# Engineering an antibody Fv against a DUF4404 family protein

The Fv covered a largely helical face of its target, a DUF4404 family protein from Oceanospirillaceae. This surface was rich in carboxylates, interspersed with basic and aromatic side chains and flanked by loops.

Target sequence: MPKQTLKNALSELKESIESDDLKDTTQVEDLAERIEHQLEYKDVSDWDEDLITELEQQVIEFEEQHPMISGALKSIVNALQSIGV

Starting Fv: VH: DVQLQESGPSLVKPSQTLSLTCSVTGDSITNDYWSWIRKFPGNRLEYMGYVKSKGAIYYNPSLKSRISITRDTSKNQYYLDLNSVTTEDTATYYCANYRLEYWGQGTLVTVSA VL: DIVLTQSPATLSVTPGNSVSLSCRASQSVSDVLHWYQQKSHESPRLLIKYADYLMSGIPSRFRGRGRGTRFRLSINSVETEDFGMYFCQQHYKKPYTFGGGTKLEIK

Co-folded model of the target and the binder:
């Protein structure tokens, strides 16, 4: 199920964020909130086209120092692509 | 229902530190991030910054090193300190959560000699 | 910083008529643009999040639309309780910023 895969990836991200006290993760949390809002309230055809680009920027931001967050972000990118975003 | 209430002095002299308290009821402050916003005469709003429980702090660059936002979870309160104030810091100060869904009533702080 | 320019600065309307308020961003904020109402002696109240999502308890006569750099707030059949200030706010890129406001007043 593509939408369930996305929900699972979002949960993985939240767990990774909760385990990391020192980095300001609000940009990532804001992206997750936007995705959750779209998942709950919008048809896939109406979803924000910029999400993958924004997520990929955050992957770069976290990949050197926070591989768990970066990995979770990559999972979200893959899930969005599977849905057709 | 989450409620926020600002408290502190309404008059501060130039060069002093402006210190405000936000008291939060209806939820623990550990469940959100907490912001300060101010509204200048003439209706210009400025997002000043926020605090997270263990180190995610953001301060608007316009305030540079003058601003400090801190928390006391045992009192369910968070605080604004703004150093070296001038008359240009005269504004109504609001506390709010990070996503600006819940706001305090606001408190007018006048900076005057 | 992303500058939000609201127009008009003042909008005079007879109750019962409809209005549209504009917010323009200096660069794209995607859909991360929120609308607030502030009446005299009150704190701001969130009306619409993410450009078009109406918050619980806000009358359905309020409607938001837009994406990128151009956003509008519409009020169908303005009621006397709607008079006050309206601000747009972007929460897309730090520092988060507000528009200069539109004052909605009785004609």

All structures and binding changes were computed, not measured. Numbering is sequential along each chain. Antibody residues carry the prefix VH or VL, and all others belong to the target. Each variant was compared with the template, the best design up to that point.

## 1. VL H91K

Scored against the target, VL H91K showed a large loss in predicted affinity. The CDR-L3 histidine had only grazed D30. Lysine might seem a natural partner for that carboxylate, but the variant could not be placed reliably, leaving the loss unexplained.

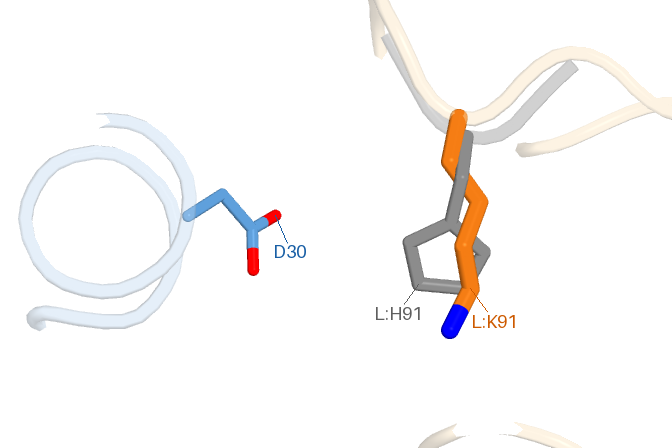
VL H91K near D30, overlaid on the template's pose, with the old side chain gray, the new one orange and target residues blue. Only one of the repeated predictions is pictured each time, with dashes for its possible hydrogen bonds; the text goes by what most predictions agree on, which may be fewer bonds.

## 2. VH G55E

Relative to the template, VH G55E was predicted to bind better. The CDR-H2 glycine had no persistent contact, whereas glutamate brushed L22 and K23. Elsewhere, VH R99 gained a salt bridge to E33 and a hydrogen bond to the E29 backbone, while VH Y33 traded E29 for the T25 backbone. The benefit may therefore have been partly indirect. This variant became the template.

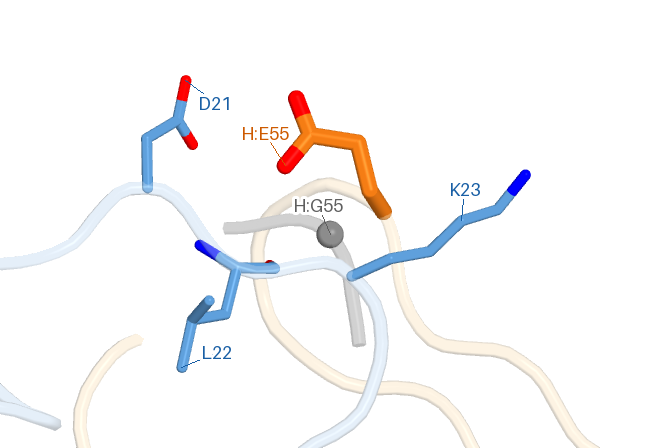
VH G55E beside D21, L22 and K23.

## 3. VH I57A

With VH I57A, the modelled interface bound about as well as before. Isoleucine had lain at the margin of D24, and alanine made no lasting contact, suggesting that this CDR-H2 side chain contributed little. The template was retained.

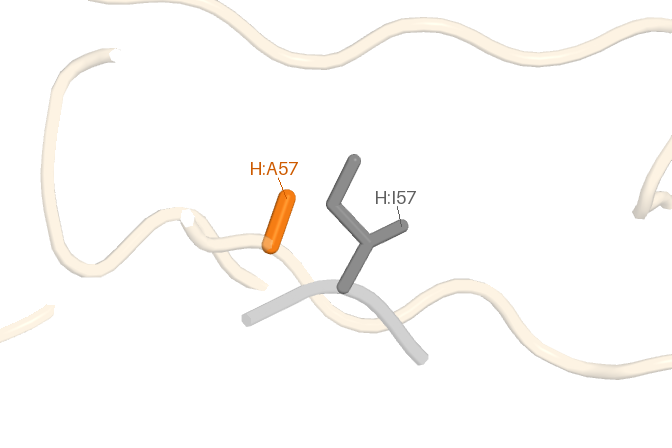
VH I57A, with no target residue close enough to show.

## 4. VL Y53R

VL Y53R gave essentially no change in computed affinity. In CDR-L2, arginine packed against H37 and Y41 as tyrosine had, but without the hydrogen bond to Y41. That bond appeared dispensable. The substitution was not kept.

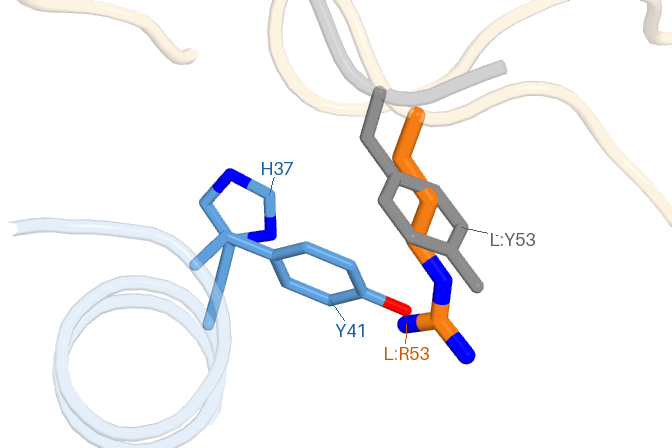
VL Y53R against H37 and Y41.

## 5. VH Y50R/VL V32I

Compared with the template, VH Y50R/VL V32I was predicted to bind far worse. VH Y50 had both packed against and hydrogen-bonded to D24 and T26, while VL V32 had rested against R34. No dependable pose emerged, and either substitution could have been responsible.

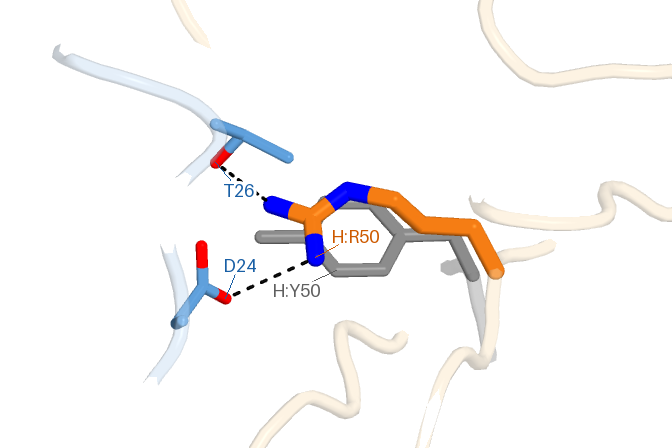
VH Y50R with D24 and T26.

## 6. VH Y33R/VL Y53L

For VH Y33R/VL Y53L, modelled binding was weaker. In CDR-H1, arginine replaced the tyrosine's hydrogen bonds to T25 with one to T26 and a salt bridge to E29. Leucine still packed against H37 and Y41, without the hydrogen bond. VH R99 also lost its bond to the E29 backbone. A new salt bridge thus did not guarantee improvement, and the pair was dropped.

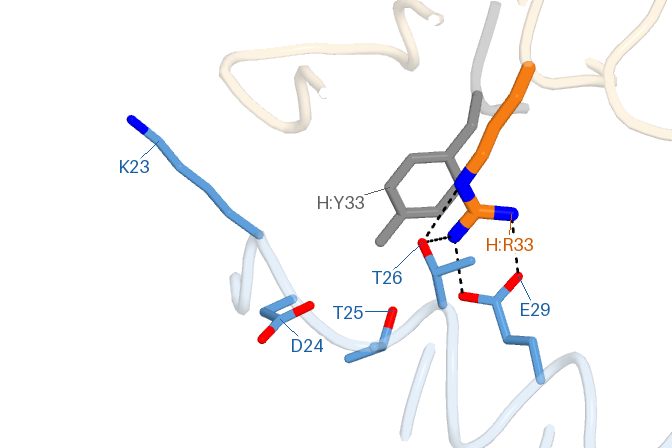
VH Y33R among K23, D24, T25, T26 and E29.

## 7. VL Y53F/Y92K

VL Y53F/Y92K brought a gain in predicted affinity. Phenylalanine preserved the packing against H37 and Y41. In CDR-L3, where tyrosine had only skimmed R34 and E54, lysine formed salt bridges to D50 and E54 and packed against R34. These bridges plausibly outweighed repulsion from R34, although neither substitution was tested alone. Both entered the template.

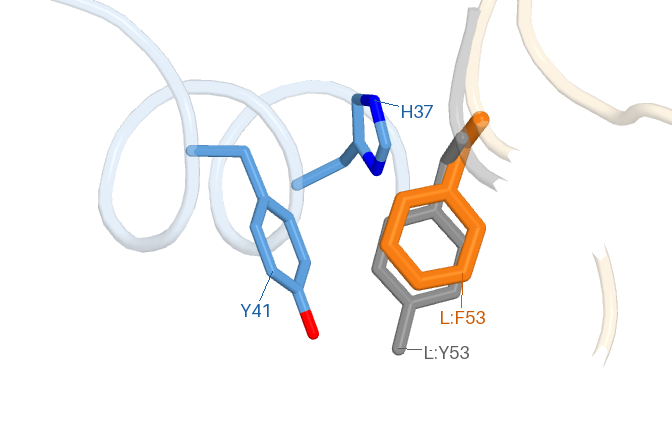
VL Y53F against H37 and Y41.

## 8. VH R99L

Against the new template, VH R99L was expected to bind much worse. The CDR-H3 arginine had formed salt bridges to D30 and E33 and a hydrogen bond to the E29 backbone. Leucine held no stable contact, suggesting that this acidic stretch of helix needed a partner with reach and a hydrogen-bond donor.

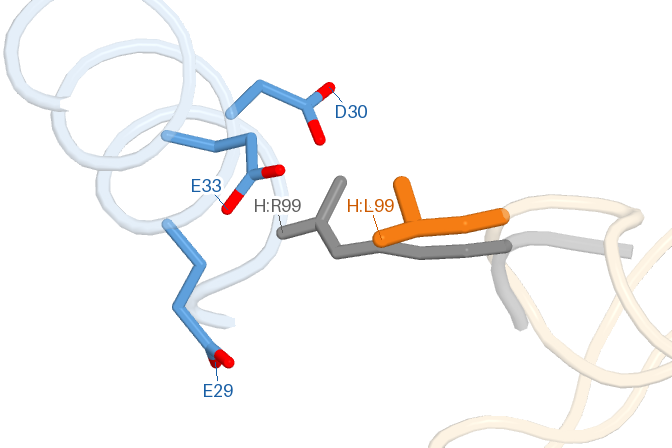
VH R99L facing E29, D30 and E33.

## 9. VL F53L

The VL F53L interface bound no differently in the model, and phenylalanine stayed. Leucine covered the same H37 and Y41 surface, so an aromatic ring appeared unnecessary. In hindsight, this pointed to VH Y33R as the likelier cause of the loss in variant 6.

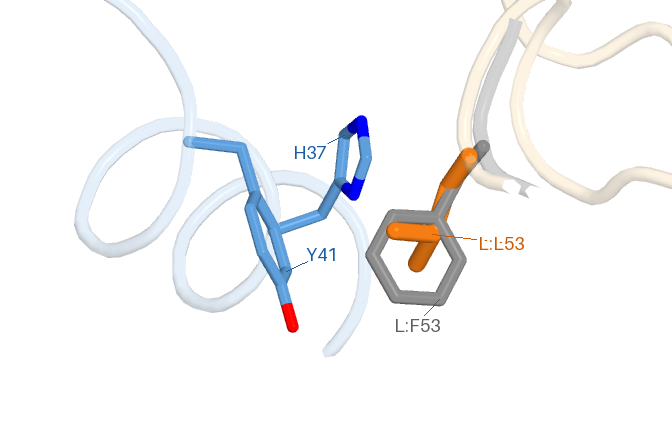
VL F53L against H37 and Y41.

## 10. VL D31W

VL D31W caused a steep fall in computed affinity. The CDR-L1 aspartate had paired with K42 while lying near the like-charged D48. Tryptophan packed against R34, H37, Q38, K42 and D48, but gave up the salt bridge, and VL K94 lost its own to D24. A bulky ring probably suited this charged region poorly, however much it touched.

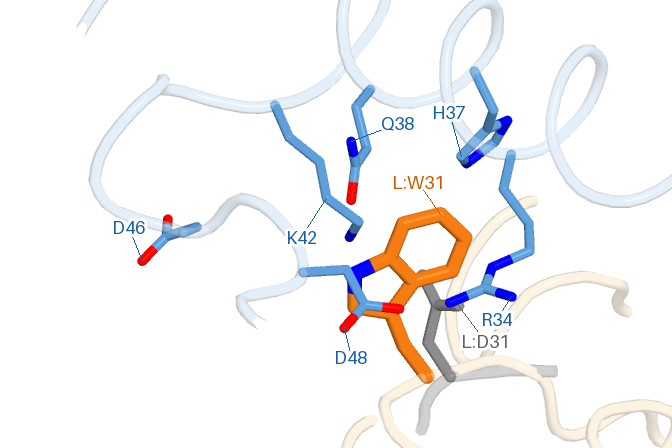
VL D31W among R34, H37, Q38, K42, D46 and D48.

## 11. VH R99Y/VL D31R

Relative to the template, VH R99Y/VL D31R was predicted to bind better. Tyrosine gave up the arginine's salt bridges but hydrogen-bonded to D30 and packed against E33, so a positive charge seemed inessential there. VL R31 left K42 for salt bridges to D46 and D48 and a hydrogen bond to the D46 backbone, turning a likely repulsion into an attraction. VH Y33 also returned from T25 to E29. The individual contributions could not be separated, and the pair became part of the template.

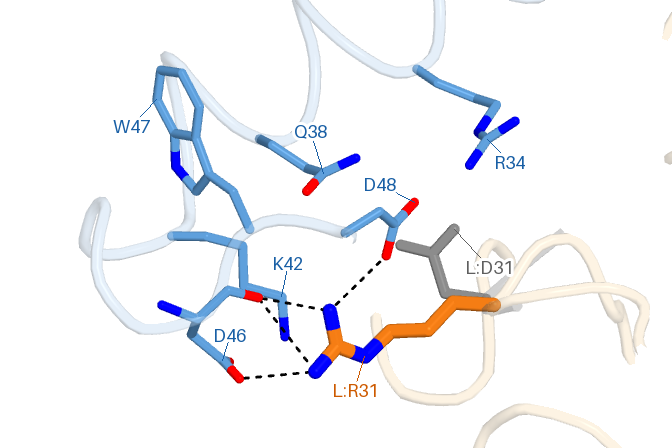
VL D31R near R34, Q38, K42, D46, W47 and D48.

## 12. VL F53W

With VL F53W, modelled binding was far weaker. Tryptophan still packed against H37 and Y41, so its own contacts did not explain the result. Across the interface, VH Y33 switched from E29 to T25, and the larger ring may have altered how the Fv sat.

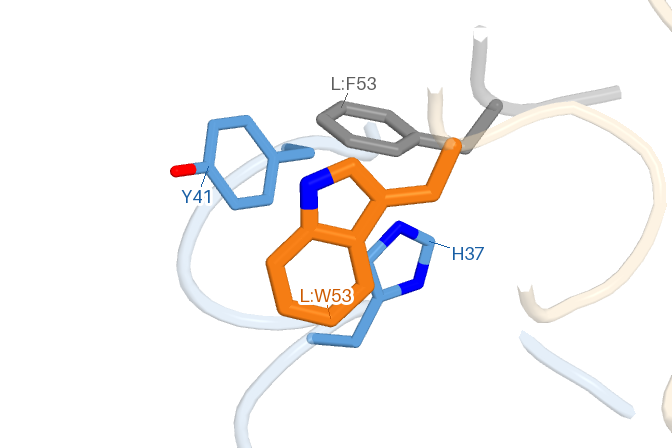
VL F53W against H37 and Y41.

## 13. VL S30Y

VL S30Y showed a large drop in predicted affinity. The CDR-L1 serine had hydrogen-bonded to D50. The variant yielded no trustworthy pose, perhaps because tyrosine was too large to put its hydroxyl in the same place.

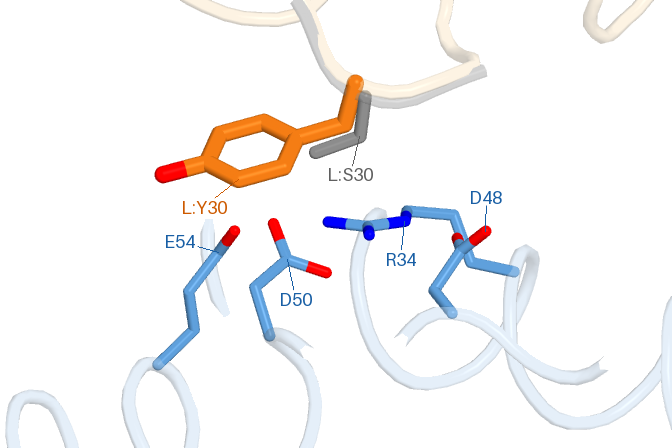
VL S30Y near R34, D48, D50 and E54, overlaid on the template's pose.

## 14. VH Y99M/VL Y50V

Next to the template, VH Y99M/VL Y50V was expected to bind much worse. The substitutions removed the hydroxyl that bonded to D30 and the ring that lay against R34 and H37. The binding orientation became uncertain, and the loss could not be assigned to either one.

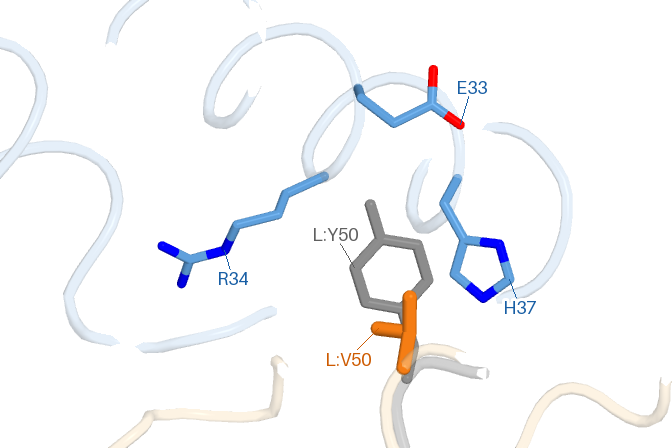
VL Y50V near E33, R34 and H37, overlaid on the template's pose.

## 15. VL R31N/K92N

For VL R31N/K92N, the computed interface bound far more weakly. The asparagines only grazed D48 and R34, respectively, and the salt bridges to D46, D48, D50 and E54 disappeared. VL S30 moved from D50 to D48. Short, neutral amides apparently could not replace this pair of long, cationic side chains.

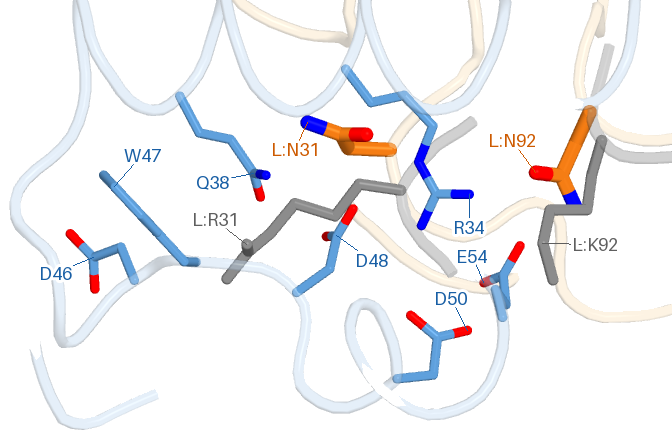
VL R31N/K92N with R34, D46, D48, D50 and E54.

## 16. VL Y50T/D52V

VL Y50T/D52V produced a sharp loss in predicted affinity. In CDR-L2, the tyrosine had covered R34 and H37, and the aspartate had formed a salt bridge to K42. No reliable pose was found. As in variant 14, the loss accompanied removal of the VL Y50 ring, though again alongside another substitution.

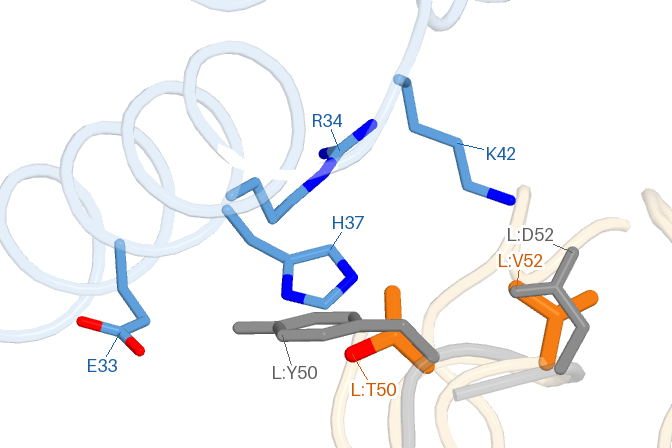
VL Y50T/D52V near E33, R34, H37 and K42, overlaid on the template's pose.

## The resulting design

The best design was variant 11, carrying VH G55E/R99Y and VL D31R/Y53F/Y92K. It was predicted to bind far better than the starting Fv, with a confidently modelled interface.

Final Fv: VH: DVQLQESGPSLVKPSQTLSLTCSVTGDSITNDYWSWIRKFPGNRLEYMGYVKSKEAIYYNPSLKSRISITRDTSKNQYYLDLNSVTTEDTATYYCANYYLEYWGQGTLVTVSA VL: DIVLTQSPATLSVTPGNSVSLSCRASQSVSRVLHWYQQKSHESPRLLIKYADFLMSGIPSRFRGRGRGTRFRLSINSVETEDFGMYFCQQHKKKPYTFGGGTKLEIK

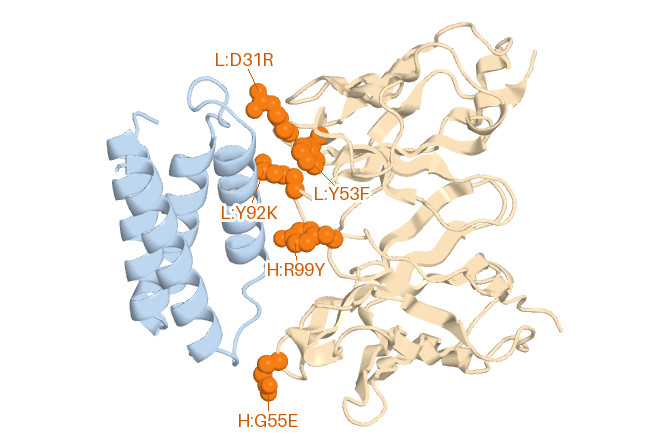
The final complex, with the target pale blue, the Fv pale orange and substituted side chains as orange spheres.

## What the predictions favored

Around D24, T26, E29 and D30, the predictions favored side chains that both packed and hydrogen-bonded: tyrosines at VH 33, 50 and 98, and tyrosine or arginine at VH 99. VL K94 added a salt bridge to D24, and VH E55 extended the contact to L22.

The acidic cluster of D46, D48, D50 and E54 was best met by long, positive side chains at VL 31 and 92, with a small hydrogen-bonding serine at VL 30. Along the helix, the best design kept VL V32 against R34, VL Y50 over R34 and H37, and VL D52 paired with K42. The H37/Y41 patch accepted tyrosine, phenylalanine, leucine or arginine at VL 53.

The predictions disfavored large rings at VL 30 and 31, tryptophan at VL 53, and nonpolar replacements at VH 99. Positive charge was no general remedy for this acidic target: VL H91K fared badly, and both variants that put arginine in place of a VH tyrosine also lost predicted affinity.